# Side-chain changes in a minibinder for a pyridoxamine 5'-phosphate oxidase domain protein

The target is a pyridoxamine 5'-phosphate oxidase N-terminal domain-containing protein from a Cloacimonadota bacterium.

Target sequence: MFENIKQEIFSQFKEMQTVFFATCDNERPYVRPMLLLYVNDKFLVATGTEDAKTPQLKINPNFEFCYFIEKDSGHGYIRGTGRVEFIQDIQIRKHFIDKFSYIRHYWQEPEDPSYILLQLHVDSFEYMRPGEQTSEKVQL

Starting binder sequence: SRRRPSTRLVAYLIAARAADNDFERNAILRATLTDVLSPFLGDDADEFVSRLSPKEQEELLEQLVEEYGAEAFRAAFPRQ

Predicted structure:
């Protein structure tokens, strides 16, 4: 169940899904829905510089997201906890513009200073398997 | 075959409205609507959705949510 549960957790993610994403301003938490990208077993979000979460993450890179899962077997969730990395590599930034039309609609140039691409480095999951009533924590 | 939208569509419509800004709202709307339409349109779903304005996307998602609710109600109270 150790290797199997990690594989099961990762299998729950599609290329794009809505999650609730938490950040901190000093000791005050903030949460909002965001589109989470899952590409090549990596988690990312694209966002702009004009909201509060970007300066918050520059000072405190810790995050948690919550992903609600619905299957025929029932409801579950995955909470992922970790730290963000601001992606500066121009080729990686261009790849996401090329791959995701919703990003390309807002930012056409990978060097655009208003375009923020974050990789989420998850340290642990809390997973409630769809249809169960208990969860378990998994360290990565 | 016809497939009903999942209950998460209601949650994601609400989540889009709770997003920090128009970019996040529009990203959520587009991804959600594409996912809902994929069983019917296959690979054409993303292009179809991309041709709708964000307002049109939200209106279509609202209609799909309401149809789901109306369908569940009708299944519980069959008309005779």
């Amino acid at each position: 169940m150790f290797e199997n549960i990690k594989q099961e957790i990762f299998s729950q993610f599609k290329e794009m899904q809505t999650v609730f994403f938490a950040t901190c301003d000093n000791e005050r938490p903030y949460v909002r829905p965001m589109l989470l990208l899952y590409v090549n077993d990596k988690f990312l979000v694209a966002t702009g510089t004009e909201d509060a979460k970007t300066p918050q993450l520059k000072i405190n890179p810790n995050f948690e997201f919550c992903y609600f899962i619905e299957k025929d077997s029932g409801h579950g969730y995955i909470r992922g906890t970790g730290r963000v990395e601001f992606i500066q590599d121009i080729q990686i930034r261009k790849h996401f513009i090329d791959k995701f039309s919703y990003i390309r609609h807002y930012w056409q140039e990978p060097e655009d200073p208003s375009y923020i691409l974050l990789q989420l480095h998850v340290d642990s999951f809390e997973y409630m398997r769809p249809g169960e009533q208990t969860s378990e924590k998994v360290q990565l | 075959s016809r497939r009903r939208p999942s209950t998460r569509l209601v949650a994601y419509l609400i989540a889009a409205r709770a997003a920090d800004n128009d970019f996040e709202r529009n990203a959520i709307l587009r991804a959600t609507l594409t996912d809902v339409l994929s069983p019917f349109l296959g690979d054409d779903a993303d292009e179809f959705v991309s041709r709708l304005s964000p307002k049109e996307q939200e209106e279509l998602l609202e209609q799909l949510v309401e149809e789901y609710g109306a369908e569940a109600f009708r299944a519980a109270f069959p008309r005779q």

All structures and outcomes here are computed predictions, judged at the binding interface, rather than measurements.

## A19Q

Binder A19, in the loop between the first two helices, only grazes target P33. Changing it to glutamine is strongly disfavored by the calculation, and the starting design remains the incumbent, the best so far. The mutant has no reliable placement on the target, perhaps because the loop lacks room for a longer side chain.

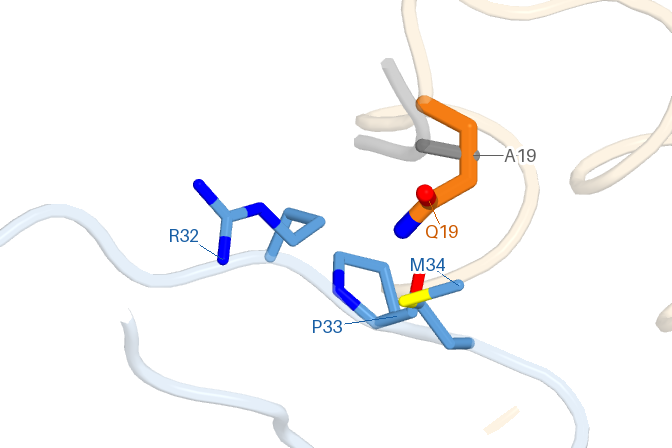
A19Q overlaid on the incumbent's pose near target R32, P33 and M34, with the old side chain gray, the new one orange and target residues blue. Here and below, any dashes link polar atoms that lie close in one sampled model; some don't hold up in repeat predictions, and the text doesn't count them.

## R30H

In the binder's second helix, R30 hydrogen-bonds to target S101 and rests against Y102. With histidine here, predicted affinity increases, and the mutant becomes the incumbent. H30 keeps both interactions, while binder A31 gains contact with target M16. A compact ring may do the same work as the flexible arginine while letting the helix settle closer.

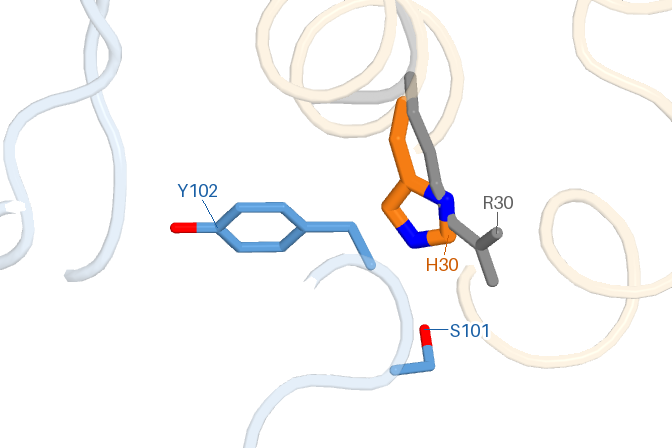
R30H beside target S101 and Y102.

## D20A

Binder loop residue D20 lies against target R32 and forms salt bridges with R32 and K53, although it is also near the negative D51. Alanine is predicted to weaken binding greatly and is discarded. A20 still touches R32, but both salt bridges disappear. Those attractions apparently outweigh any repulsion from target D51.

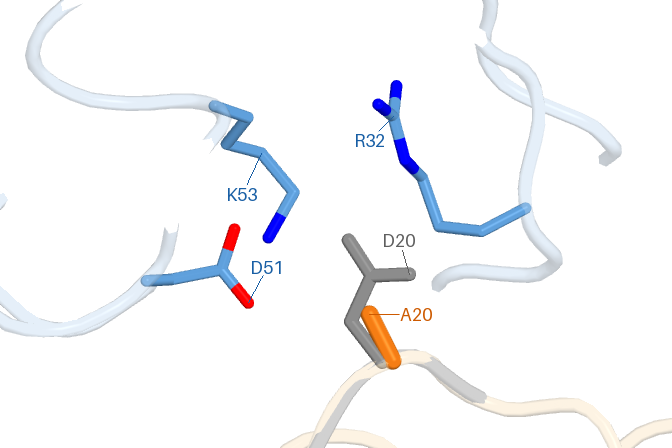
D20A with target R32, D51 and K53.

## F23Q and A27V

Both changes fall in the binder's second helix. F23 nestles among target A46, T47, Y102, Y106 and W107, while A27 meets L35 and Y102. By the model, the double mutant is far less likely to bind, so the incumbent stays.

No dependable complex emerges. Glutamine probably suits the aromatic pocket poorly, and branched valine may crowd a site that fits alanine, but the two effects cannot be separated.

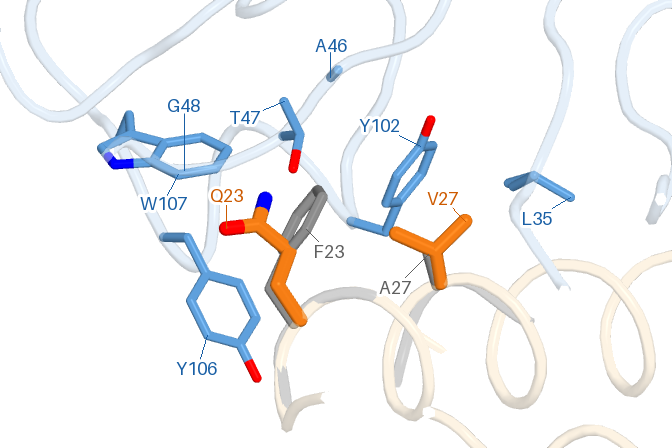
F23Q and A27V overlaid on the incumbent's pose, among target L35, A46, T47, Y102, Y106 and W107.

## N21K

N21, in the binder's loop, hydrogen-bonds to target D51. Predicted affinity decreases with lysine, and the change is dropped. K21 touches D51 but makes neither a hydrogen bond nor a salt bridge. Opposite charges still need suitable geometry, which the shorter asparagine seems better placed to supply.

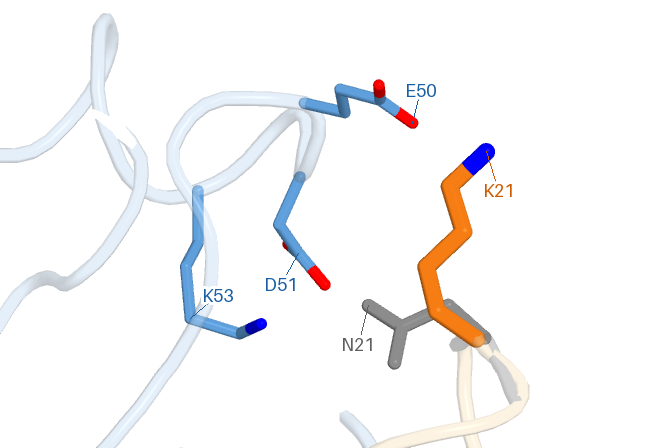
N21K near target E50, D51 and K53.

## A15L

A15, in the binder's first helix, sits against target P33. Leucine leaves predicted affinity about the same and is not kept. L15 retains P33 and also reaches target F20. There appears to be room for a larger nonpolar group, though the contacts do not explain why filling it brings no gain.

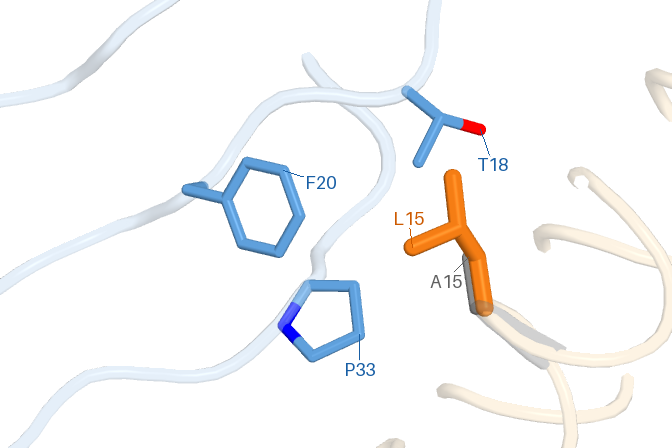
A15L with target T18, F20 and P33.

## I28T

From the binder's second helix, I28 covers target T18, P33 and M34. The calculation strongly disfavors threonine, and isoleucine stays. The model cannot place this mutant with confidence. Threonine keeps the branched shape but is smaller and carries a hydroxyl, suggesting that this largely nonpolar patch needs fuller hydrophobic cover.

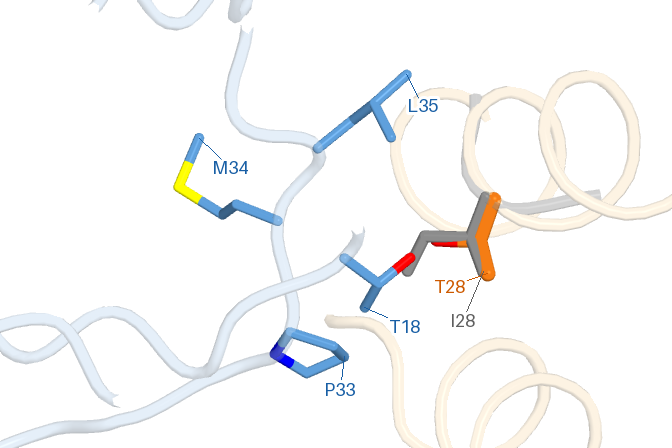
I28T with target T18, P33, M34 and L35.

## D20G and D46N

Binder D20 pairs with target R32 and K53, and D46, in the third helix, hydrogen-bonds to target S101. Together, the changes make binding much less likely by the model, and neither is retained.

The mutant's position on the target is uncertain. Glycine removes the same carboxylate as D20A and may also loosen the loop. That could suffice, so the effect of D46N remains unknown.

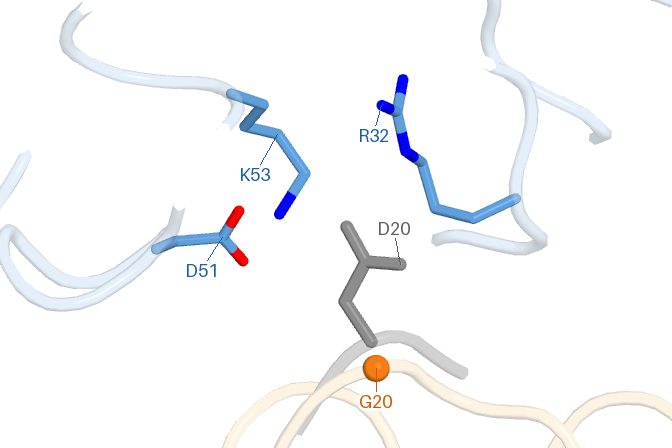
D20G overlaid on the incumbent's pose near target R32, D51 and K53.

## P5I and N26Q

P5, in the binder's first helix, has no consistent target contact. N26, in the second, touches and hydrogen-bonds to target Y106. This pair is predicted to strengthen binding, and both changes join R30H in the incumbent.

I5 makes no lasting contact either, but neighboring binder R4 now forms salt bridges with target E70 and D72. Q26 gives up the hydrogen bond and lies against both target Y102 and Y106. Removing proline may reposition R4, and glutamine's reach may suit the tyrosines, but neither change is tested alone.

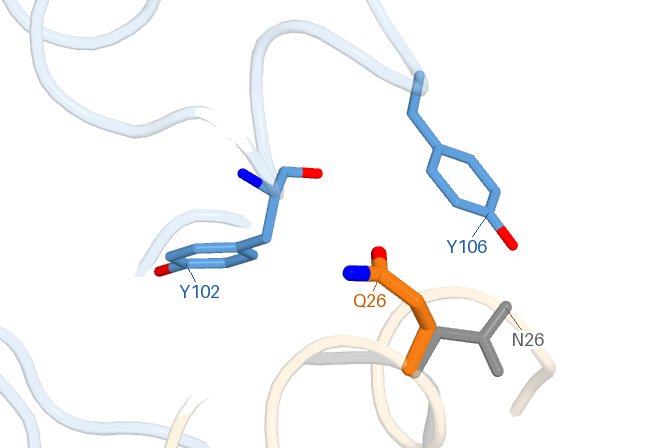
N26Q beside target Y102 and Y106.

## Y12Q

Y12, in the binder's first helix, leans on target T18. Glutamine is favored by the calculation and enters the incumbent. Q12 hydrogen-bonds to T18, suggesting that an amide partners this hydroxyl better than a bulky ring does. Elsewhere, binder S50 gains a hydrogen bond to target S101 and binder D20 stops pressing against target D51, which may also help.

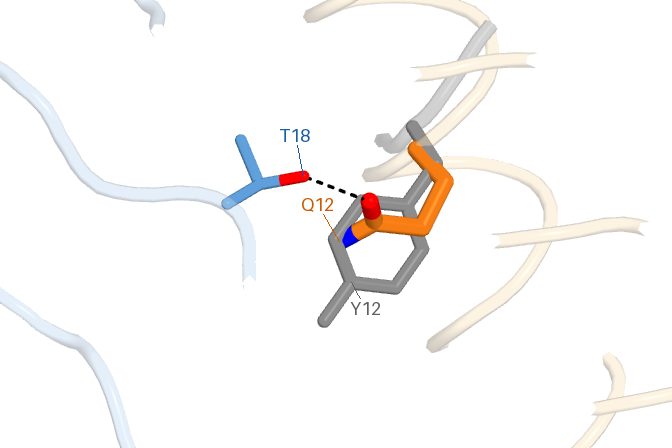
Y12Q next to target T18.

## A18Q and P54R

A18, in the binder's first helix, contacts target P33, whereas P54, in the fourth, has no regular partner on the target. Predicted affinity falls sharply for this mutant, and it is set aside.

Q18 still touches P33 and R54 reaches target H105, but binder A15 loses its contact with P33. Glutamine might disturb the local fit, or replacing proline might alter the fourth helix; either could be responsible.

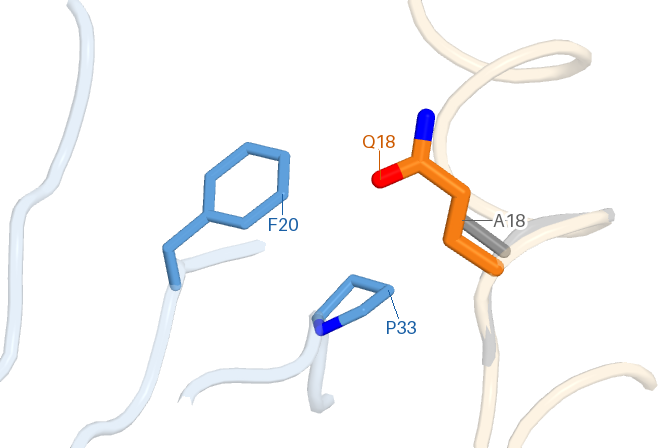
A18Q with target F20 and P33.

## S50D and P54R

Here P54R, at a position without a consistent contact, accompanies a change to binder S50, which hydrogen-bonds to target S101 from the third helix. The combination is predicted to weaken binding greatly, leaving the incumbent in place.

D50 bonds to and rests against S101, but binder H30 and D46 both lose their hydrogen bonds to it. R54 just brushes target Y106, and binder D22 gains a hydrogen bond to Y106. Aspartate may disrupt the arrangement around S101. P54R is also suspect, being shared with the previous mutant, but is never isolated.

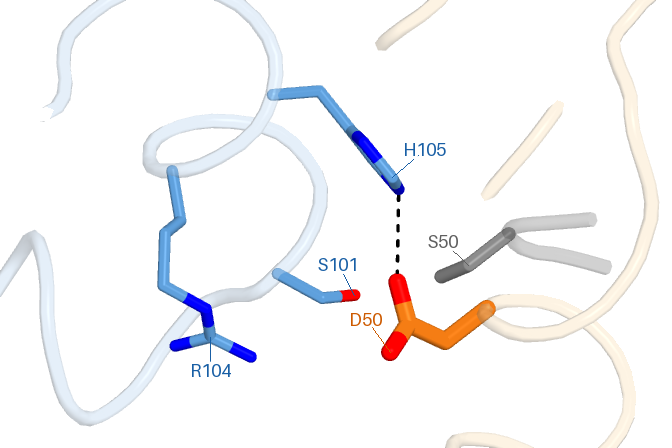
S50D near target S101, R104 and H105.

## A18L

This mutant changes only binder A18, which touches target P33. Predicted affinity is essentially unchanged, and alanine stays. L18 makes the same contact, so size alone is unlikely to explain the result for A18Q with P54R. Glutamine's polarity and the accompanying arginine remain candidates.

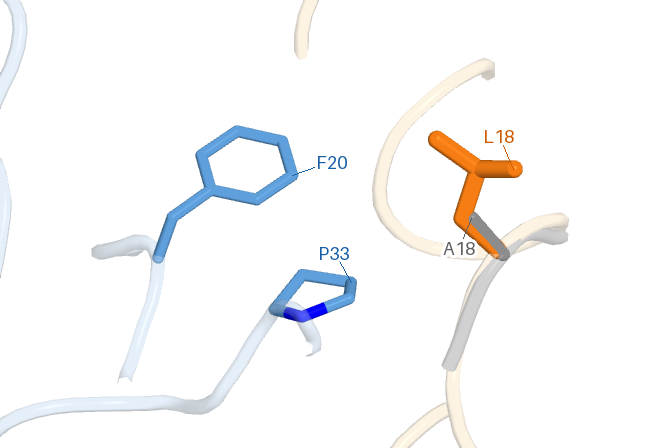
A18L with target F20 and P33.

## L61I

L61, in the binder's fourth helix, makes no sustained contact with the target. The calculation is indifferent to isoleucine, which is not adopted. I61 also stays off the interface, as might be expected of a conservative swap there.

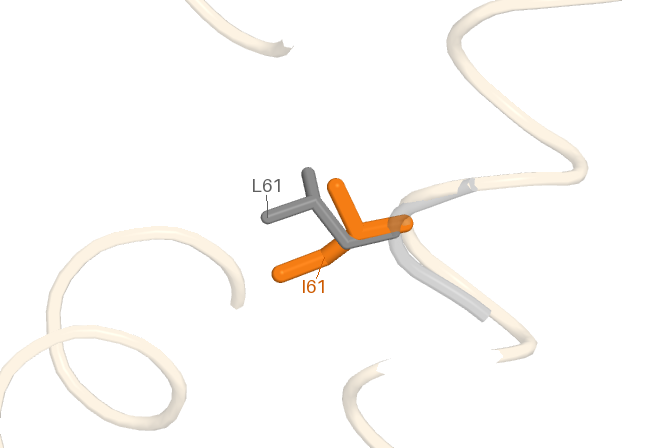
L61I, with no target residue close enough to draw.

## D20E and E24D

Binder D20 forms salt bridges with target R32 and K53. E24, in the second helix, also pairs with K53, hydrogen-bonds to T47 and touches M34. Exchanging the two acids leaves the mutant about as likely to bind, by the model, so the incumbent stands.

The salt bridges at both positions and the T47 bond survive. E20 adds contacts with target D51 and A52 and a hydrogen bond to the K53 backbone, while D24 loses M34. Elsewhere, binder F23 gains target I103, and binder D35 loses its salt bridge with target K14. Gains and losses may cancel, with charge mattering more than exact length.

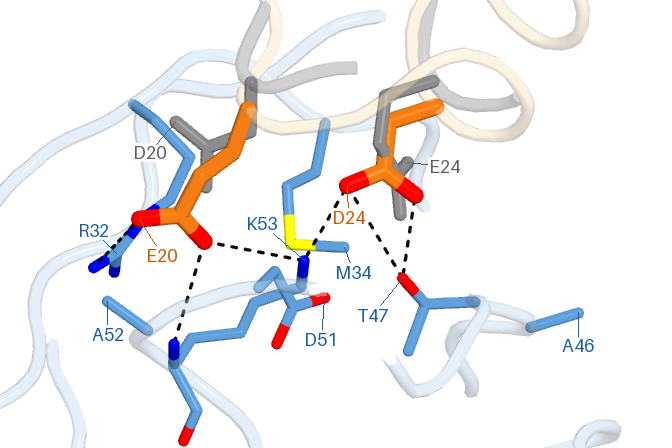
D20E and E24D among target R32, M34, T47, D51, A52 and K53.

## A19M

Binder A19, in light contact with target P33, now becomes methionine. Predicted affinity drops steeply, and the change is rejected. As with glutamine, no convincing bound arrangement is found. That polar and nonpolar replacements fare alike points to size, or the loop's shape, as the constraint.

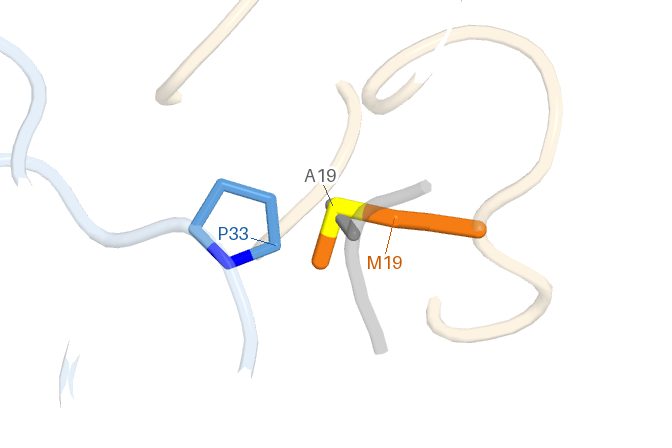
A19M overlaid on the incumbent's pose near target P33.

## The overall best design

The last incumbent carries P5I, Y12Q, N26Q and R30H. The calculation favors it greatly over the start and models its interface with confidence.

Final binder sequence: SRRRISTRLVAQLIAARAADNDFERQAILHATLTDVLSPFLGDDADEFVSRLSPKEQEELLEQLVEEYGAEAFRAAFPRQ

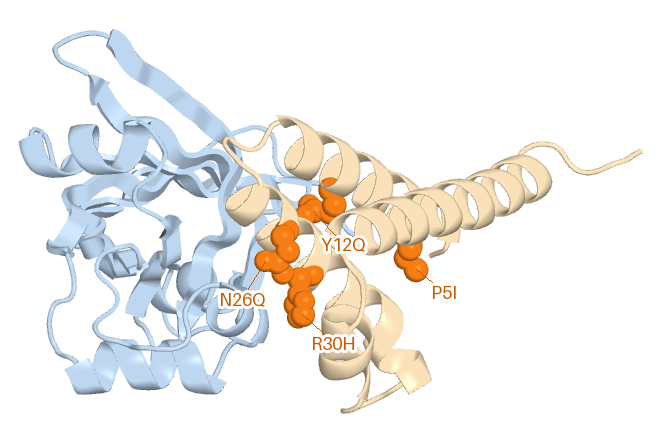
The whole final complex, with the target pale blue, the binder pale orange and side chains that differ from the start as orange spheres.

## What this target wants from a binder

The predictions favor a nonpolar center on the binder's second helix. I28 covers target T18, P33 and M34, with support on P33 from binder A15 and A18, where leucine is tolerated without benefit. Binder F23 fills the aromatic pocket and A27 fits against target L35 and Y102, though these two are only tested together.

Around that center, the model prefers an acid at binder position 20 for target R32 and K53, with the acid at 24 also meeting K53. Amides suit binder positions 12 and 21, facing target T18 and D51. Histidine at binder 30 joins D46 and S50 in bonding to target S101. I5 and Q26 are favored as a pair, accompanied by salt bridges from binder R4 to target E70 and D72.

The predictions argue against long side chains at binder position 19, losing the charge at 20, lysine at 21 and a small polar residue at 28. They also disfavor F23Q with A27V, and P54R with either A18Q or S50D.